Side-chain changes in a nanobody against a flagellar rod protein

A lysine stands out on one helix of the target, its positive charge set among leucine, methionine and isoleucine side chains. The target is a flagellar basal body rod protein N-terminal domain-containing protein from Alphaproteobacteria, and the binder is a nanobody.

Target sequence: MFNDIKILQNMSALASHAEKRHALIAENIANADTPGFKAKDLQPFSEIYKKAAQNGQKIGALEAKVQLMEAGDIASPNGNTVSLEQQTMLAAQTKGEHEMALAVYRKTLEMMKMAIGKNI

Starting nanobody: QVQLVESGGGMVQPGGSLRLSCAASGFTFSDYLESWVRRAPGKGPEWVSDIDPPGGFIYYADSVKGRFTISRDNAKNTLYLQMNSLKPEDTALYYCVKWGTYGDEPSLSWGQGTQVTVSS

The predicted pose of the binder on its target:
């Protein structure tokens, strides 16, 4: 039972991270034709998770930083680094992560309620 | 010490609305999952709705979905339940519940409850 509370905290943080990342991806897509625009991403959740675990910190105490994305081998002549194909794939991935986090949260909480309900 | 004080209950006619509030103190409200639970006469407790700390996860029992809205204001340490299209079967004592831990085990803290009565 005590590990279930930790799962809830981690899934809440992952869902929040995915939501913020999705907003950055939407900004990148909206600026795909903006001269000089550099695509942005959010610091990976896995890094934040590992750092919190190593330091004994709550996952919510650490904020993910906005970082520039690596441009790769191809850049627009106008200095724009947004790849619409890449950003569309990342948007779908981020939505999937958000949905998965909420599903795991719901299942975990349902199990906790069933266990507590026997003693209410 | 943890305190949860519900208010906003009362008597209303079917189809009416009420907004319940729960004032929280004695803990860091923004860190904890909160729930509404109700106890109707002659029936066991029913989990009505849940909301996680950032508000990204929200759950409703099927019996209230589309009619009730849970929300929280972490700056005011307050949990809310907006109840619309009330029915006689919504008559119950409504509790604000905090999920937490004691030692390595999950624990619940309950308010005193606020009575909601829906009748002609």
């Amino acid at each position: 039972m005590f590990n279930d509370i930790k799962i809830l905290q981690n899934m809440s943080a992952l869902a929040s991270h995915a939501e913020k990342r999705h907003a950055l991806i939407a900004e990148n897509i909206a600026n795909a034709d903006t001269p000089g625009f550099k695509a942005k991403d959010l610091q990976p959740f896995s890094e934040i998770y590992k750092k919190a675990a190593q330091n004994g910190q709550k996952i919510g105490a650490l904020e993910a930083k906005v970082q520039l994305m690596e441009a790769g081998d191809i850049a627009s002549p106008n200095g724009n680094t947004v790849s619409l194909e890449q950003q569309t794939m990342l948007a779908a991935q981020t939505k999937g992560e958000h949905e998965m986090a909420l599903a795991v949260y719901r299942k975990t909480l349902e199990m906790m309620k069933m266990a507590i309900g026997k003693n209410i | 010490q943890v305190q949860l004080v519900e208010s906003g209950g009362g008597m209303v006619q079917p189809g009416g609305s009420l907004r319940l509030s729960c004032a929280a103190s004695g803990f860091t409200f923004s860190d904890y999952l909160e729930s509404w639970v109700r106890r109707a006469p002659g029936k066991g407790p029913e989990w009505v709705s849940d909301i996680d700390p950032p508000g990204g996860f929200i759950y409703y029992a099927d019996s209230v979905k589309g009619r009730f809205t849970i929300s929280r204001d972490n700056a005011k340490n307050t949990l809310y339940l907006q109840m619309n299209s009330l029915k006689p079967e919504d008559t119950a004592l409504y509790y604000c519940v905090k999920w937490g831990t004691y030692g390595d085990e999950p624990s619940l803290s309950w308010g005193q409850g606020t009575q909601v009565t829906v009748s002609s």

All structures and binding outcomes here are computed, and none has been measured. Residues are numbered sequentially along each chain, without an antibody numbering scheme.

At the start, the binder's CDR2 loop reaches target Ser12 and the helix running from Leu102 to that lysine, Lys113. CDR3 meets the same helix as far as Ile116, along with the target's N-terminus, and Asp31 of CDR1 pairs with target Lys58. Each round alters the best design so far, which is initially this nanobody.

Round 1. The change is leucine in place of Asp50, a CDR2 residue that lies against target Leu109 and forms a salt bridge with Lys113. This likely makes a far looser binder in the model, and the starting design stays. No reliable bound arrangement emerges for the variant. Leucine is close to aspartate in size but uncharged, so the probable cost is leaving the lysine without its partner.

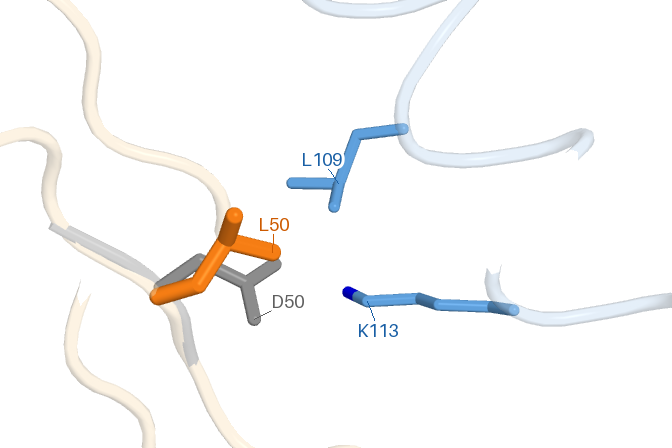
Leucine (orange) in place of binder Asp50 (gray), overlaid on the earlier design's pose, with target Leu109 and Lys113 in blue. In every panel, a dashed line is a polar contact in that particular model; a bond that most other predictions lack is treated as absent in the text.

Round 2. Aspartate goes in place of Trp99, whose CDR3 ring rests on target Leu109, Met112, Lys113 and Ile116. The prediction is that this hurts binding badly, so tryptophan stays. The model cannot place the variant with confidence. Although a lysine is nearby, the patch is mostly nonpolar, and a small charged side chain is presumably a poor cover for it.

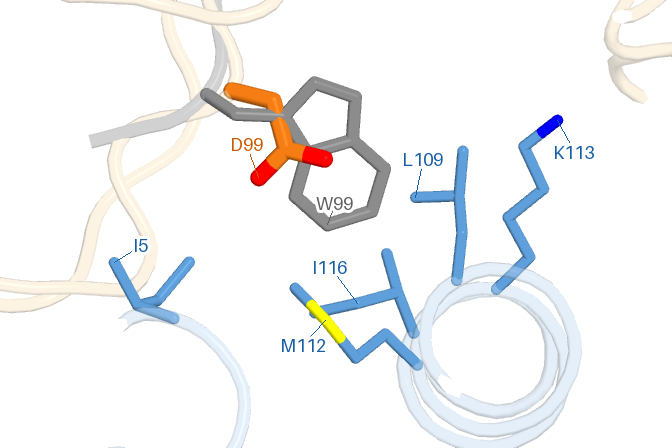
Aspartate in place of Trp99, overlaid on the earlier pose, with target Ile5, Leu109, Met112, Lys113 and Ile116.

Round 3. Phenylalanine in place of Trp99 offers a different ring to the same four target residues. Given this change, the model expects greatly diminished binding, and tryptophan is retained. Again there is no trustworthy pose. Aromatic character alone seems insufficient, perhaps because the patch needs the breadth of tryptophan's two fused rings.

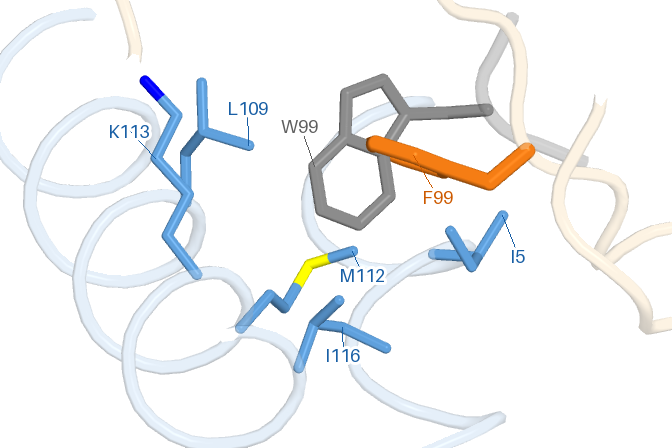
Phenylalanine in place of Trp99, overlaid on the earlier pose, with target Ile5, Leu109, Met112, Lys113 and Ile116.

Round 4. Phenylalanine goes in place of Pro54, a CDR2 residue that only grazes target Ser12 and Ser16. The variant is predicted to come out ahead of the starting design and becomes the best design so far. Phe54 lies across target Ser12, Ala13 and Ser16 and makes a backbone hydrogen bond to Ser12. Elsewhere, binder Asp31 gains a backbone hydrogen bond to target Gln9, and binder Tyr32 replaces Thr101 against target Ile5. The small side chains on this helix probably leave a flat surface that suits a ring.

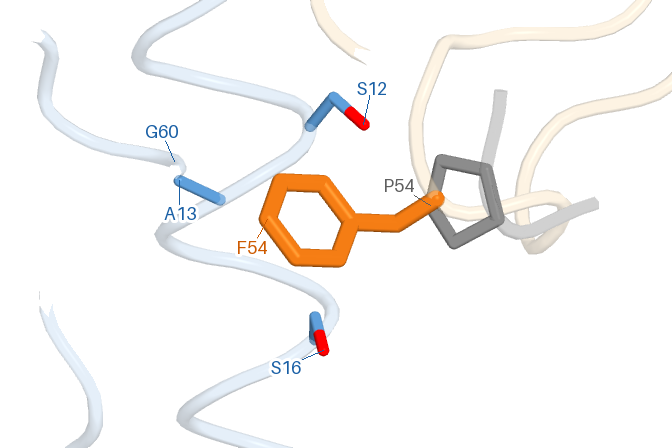
Phenylalanine in place of Pro54, with target Ser12, Ala13, Ser16 and Gly60.

Round 5. The change is asparagine in place of Asp52, which hydrogen-bonds from CDR2 to target Ser12 and sits against both Ser12 and Tyr105. Per the model, this probably impairs recognition severely, and it is dropped. Asn52 keeps the hydrogen bond and the tyrosine contact, but the binder's Pro53 loses touch with target Ser12 and Phe54 loses its backbone bond. The carboxylate may hold the loop in a shape that the amide cannot.

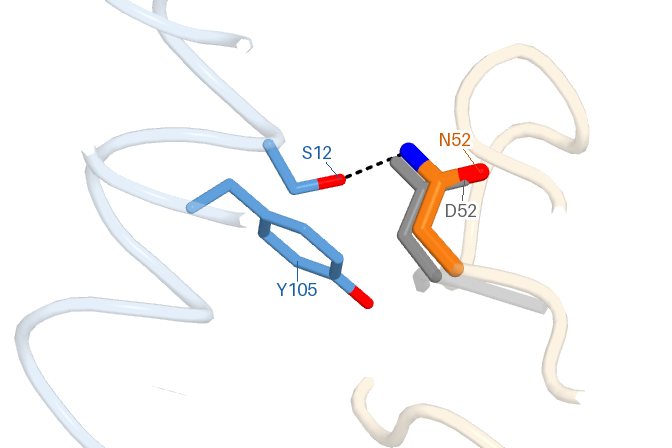
Asparagine in place of Asp52, with target Ser12 and Tyr105.

Round 6. Isoleucine goes in place of Phe57 in CDR2, which now touches target Ala15, Ala101, Leu102 and Tyr105. This is predicted to make a tighter binder than the best design so far, and it is carried forward with Phe54. Ile57 keeps all those contacts except Ala101. A compact, branched side chain may fit better between the two target helices, though the contacts alone do not explain the gain.

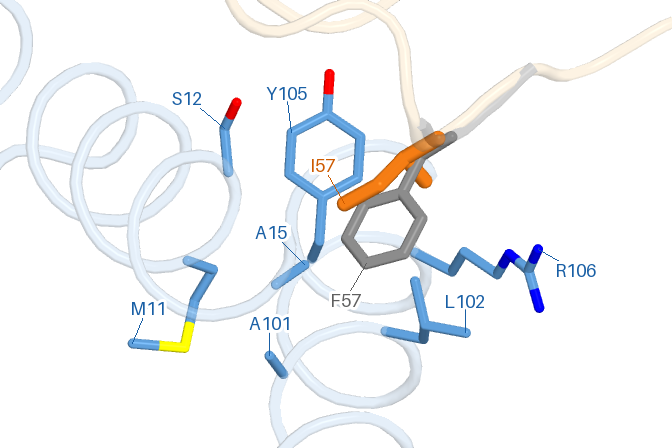
Isoleucine in place of Phe57, with target residues including Ala15, Ala101, Leu102 and Tyr105.

Round 7. Methionine in place of Ser107 lengthens a CDR3 side chain that just brushes target Ile116. In the model this seems to hurt binding, so serine stays. Met107 reaches target Met1, Ile5 and Ile116, and two other CDR3 residues gain contacts. However, binder Asp31 loses its bond to target Gln9, and the binder's Tyr32 and Pro53 lose their packing. The added bulk may shift the nanobody away from a better seat.

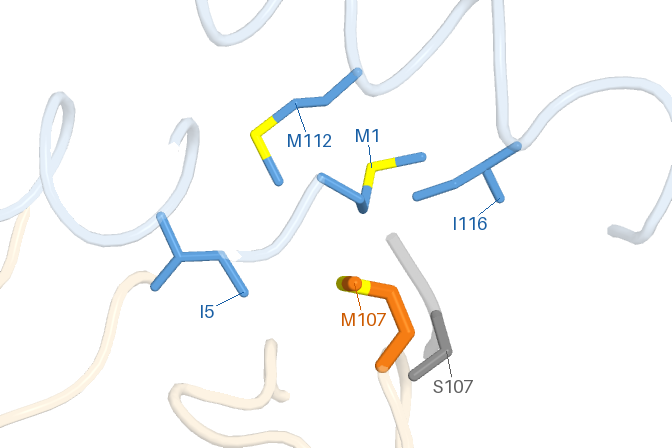
Methionine in place of Ser107, with target Met1, Ile5, Met112 and Ile116.

Round 8. Glutamate goes in place of Asp52, the partner of target Ser12 and Tyr105. With this change, the model expects much weaker binding, and aspartate is kept. Glu52 still hydrogen-bonds to the serine and touches the tyrosine, but binder Tyr32, Leu33 and Pro53 all lose contacts. Together with round 5, this suggests that the position needs both aspartate's charge and its short reach.

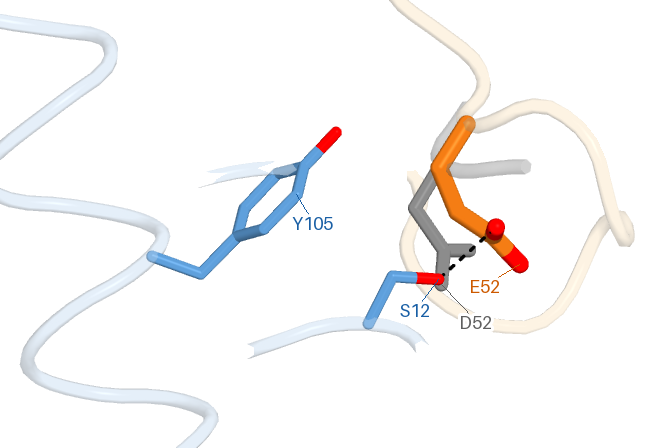
Glutamate in place of Asp52, with target Ser12 and Tyr105.

Round 9. The change is aspartate in place of Tyr59, a CDR2 residue in marginal contact with target Lys113. If tested, it is expected to come out about level with the best design so far, and it is not adopted. Asp59 meets target Arg106 and forms a salt bridge with it. The attraction may only just repay the cost of drawing both charges away from water.

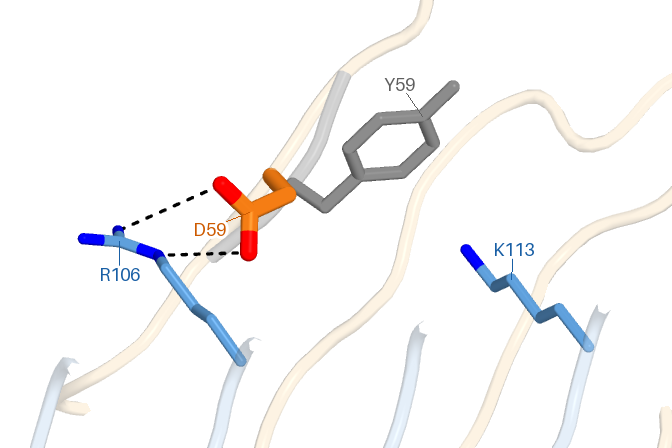
Aspartate in place of Tyr59, with target Arg106 and Lys113.

Round 10. Aspartate goes in place of the binder's Pro106, a CDR3 residue now nestled against target Met112, Ala115 and Ile116. Per the model, this probably impairs recognition, so proline remains. Asp106 finds no lasting contact, and binder Phe54 loses its backbone bond, although framework Val37 picks up target Ile120. A charge is likely a poor match for this nonpolar surface, and proline's stiffness may also steady the loop.

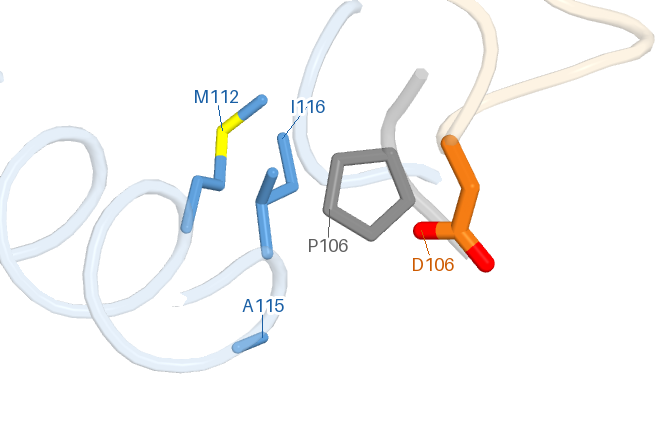
Aspartate in place of Pro106, with target Met112, Ala115 and Ile116.

Round 11. Two changes come together: threonine in place of Tyr32, which leans on target Ile5 from CDR1, and tryptophan in place of Ile51, which scarcely reaches target Tyr105 from CDR2. The pair is predicted to make a much looser binder, and neither is kept. Neither new residue holds a steady target contact, and binder Asp52, Phe54 and Trp99 each lose some packing. The loops may be distorted, but this round cannot separate the two changes.

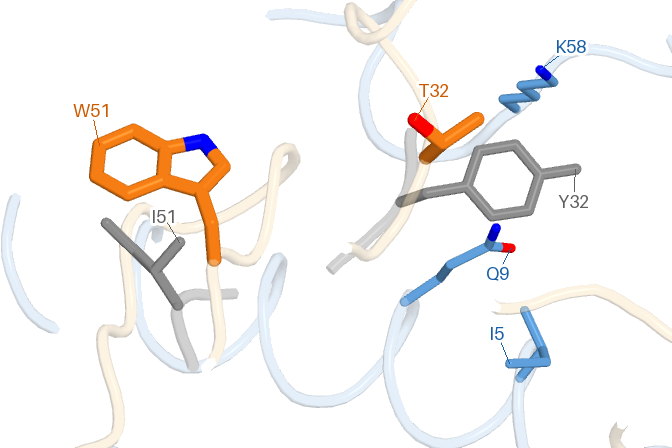
Threonine in place of Tyr32 and tryptophan in place of Ile51, with target Ile5, Gln9 and Lys58.

Round 12. Tyrosine goes in place of Leu33, a CDR1 residue resting on target Leu109. This seems to hurt modelled binding greatly, and it is set aside. Tyr33 touches target Leu8, Gln9 and Tyr105 and hydrogen-bonds to the backbone of the first two. Meanwhile, binder Asp31, Tyr32 and Pro53 lose contacts along that same N-terminal helix. The large ring probably makes room for itself at its neighbours' expense.

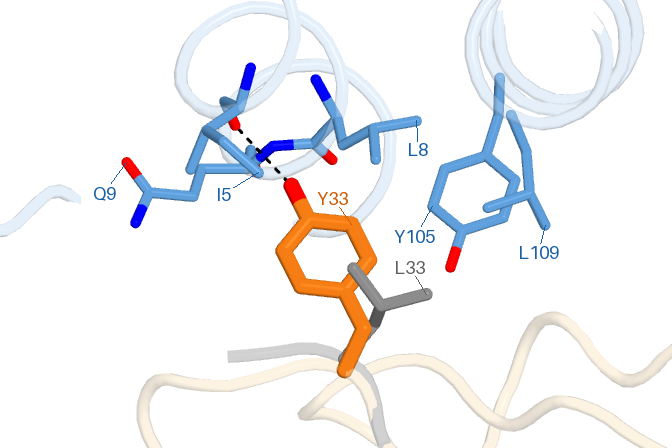
Tyrosine in place of Leu33, with target Ile5, Leu8, Gln9, Tyr105 and Leu109.

Round 13. The change is serine in place of Phe54, which covers target Ser12, Ala13, Ser16 and Gly60 and has a backbone hydrogen bond to Ser12. Given serine, the model expects diminished binding, so phenylalanine stays. Ser54 makes no stable contact and CDR1 loses several, while binder Ile57 and Tyr59 gain some. Like the original proline, serine appears too small to cover this surface.

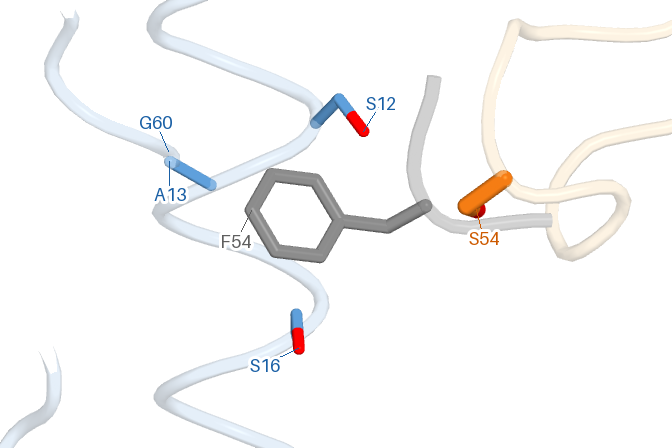
Serine in place of Phe54, with target Ser12, Ala13, Ser16 and Gly60.

Round 14. CDR3 receives phenylalanine in place of Trp99 and alanine in place of Gly100. The tryptophan spans target Leu109, Met112, Lys113 and Ile116, while the glycine skims Ile5. The variant is predicted to come out far behind the best design so far, and both changes are dropped. Phe99 touches target Ile5, Leu109, Met112 and Ile116 but misses Lys113, and Ala100 still only skims Ile5. Round 3 suggests that the smaller ring could account for the loss, leaving alanine's effect unknown.

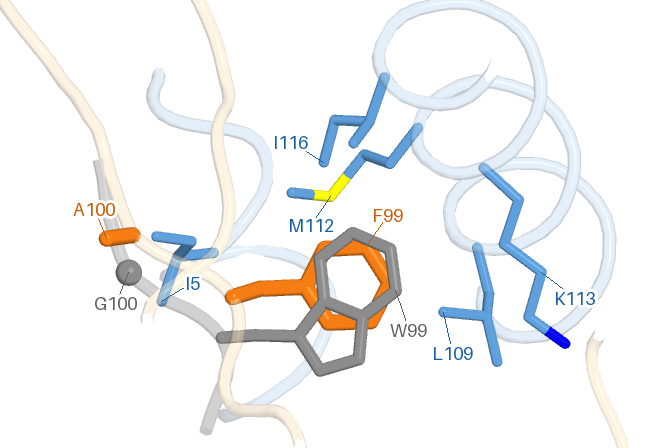
Phenylalanine in place of Trp99 and alanine in place of Gly100, with target Ile5, Leu109, Met112, Lys113 and Ile116.

Round 15. Phenylalanine in place of Tyr32 removes the hydroxyl from the ring that meets target Ile5. Per the model, this probably leaves recognition about intact, and the design keeps tyrosine. Phe32 rests on the same isoleucine, which suggests that the ring supplies the contact and the hydroxyl adds little.

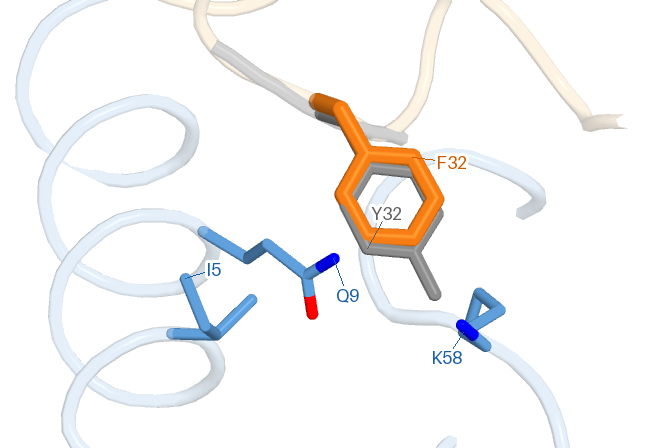
Phenylalanine in place of Tyr32, with target Ile5, Gln9 and Lys58.

Round 16. Asparagine goes in place of Ile51, which has only a glancing contact with target Tyr105. The computed result is a far looser binder, so isoleucine stays. Asn51 has no steady target contact, yet its neighbours rearrange. Binder Asp52 and Pro53 stop packing against target Ser12, while Asp52 gains a hydrogen bond to target Tyr105 and binder Gly55 a backbone bond to the serine. Isoleucine probably supports CDR2 from within the nanobody, a role that a polar residue, or perhaps the bulky tryptophan of round 11, would fill poorly.

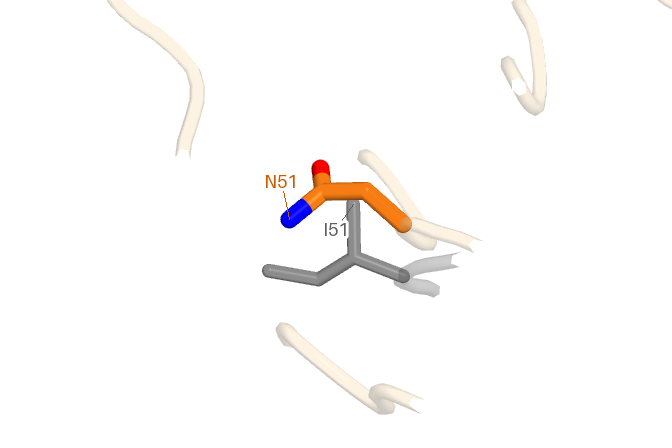
Asparagine in place of Ile51, with no target residue near enough to be drawn.

Round 17. Proline goes in place of Leu33, which touches target Leu109, and valine in place of Gly56, a CDR2 residue at the fringe of target Glu19. In the model the pair seems to help binding, and both are carried forward. Pro33 settles against target Leu8, and Val56 against Ala15, Ser16 and Glu19. Binder Tyr59 now lies along target Tyr105, Arg106 and Leu109. Valine may fill a gap while the compact proline allows a closer approach, but neither is tried alone, so the gain belongs to the pair.

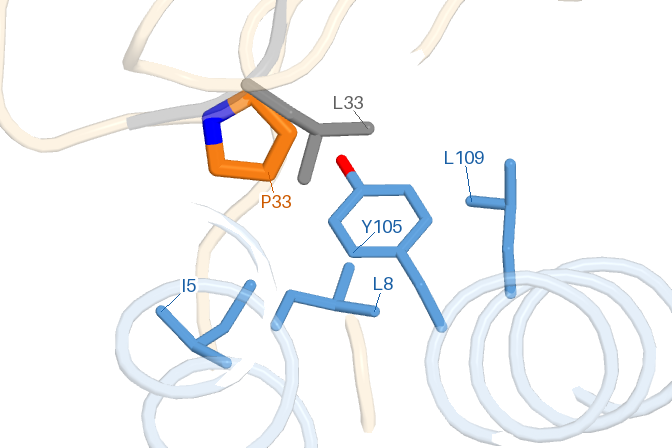
Proline in place of Leu33, with target Ile5, Leu8, Tyr105 and Leu109.

The best design overall comes from round 17. It has proline in place of Leu33, phenylalanine in place of Pro54, valine in place of Gly56 and isoleucine in place of Phe57. It is predicted to bind far better than the start, with a confidently modelled interface.

Final nanobody: QVQLVESGGGMVQPGGSLRLSCAASGFTFSDYPESWVRRAPGKGPEWVSDIDPFGVIIYYADSVKGRFTISRDNAKNTLYLQMNSLKPEDTALYYCVKWGTYGDEPSLSWGQGTQVTVSS

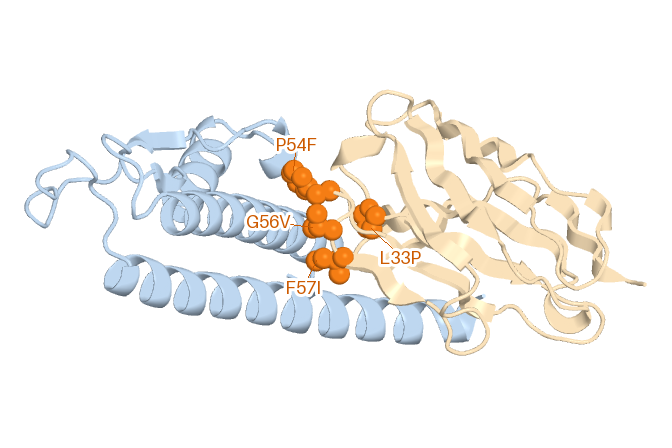
The whole final complex, with the target pale blue, the binder pale orange and the side chains that differ from the start as orange spheres.

Around target Lys113, the predictions favor a charge partner beside broad nonpolar cover. Binder Asp50 supplies the salt bridge, Trp99 spans the target from Leu109 to Ile116, and Pro106 covers the patch around target Ala115. Around target Ser12, they favor a precisely shaped CDR2, with isoleucine at 51, aspartate at 52, a phenylalanine ring at 54 and isoleucine over phenylalanine at 57. Proline at binder position 33 and valine at 56 are favored as a pair. There is some freedom at 32, where tyrosine and phenylalanine both serve, and at 59, where aspartate matches tyrosine in the one design tried.

The predictions argue against removing the charge at binder position 50 or 52, lengthening 52, shrinking the side chain at 54 or 99, making 51 polar, and putting aspartate against the nonpolar patch at 99 or 106. They also disfavor tyrosine at 33 and methionine at 107, where new contacts come with the loss of existing ones along the target's N-terminal helix.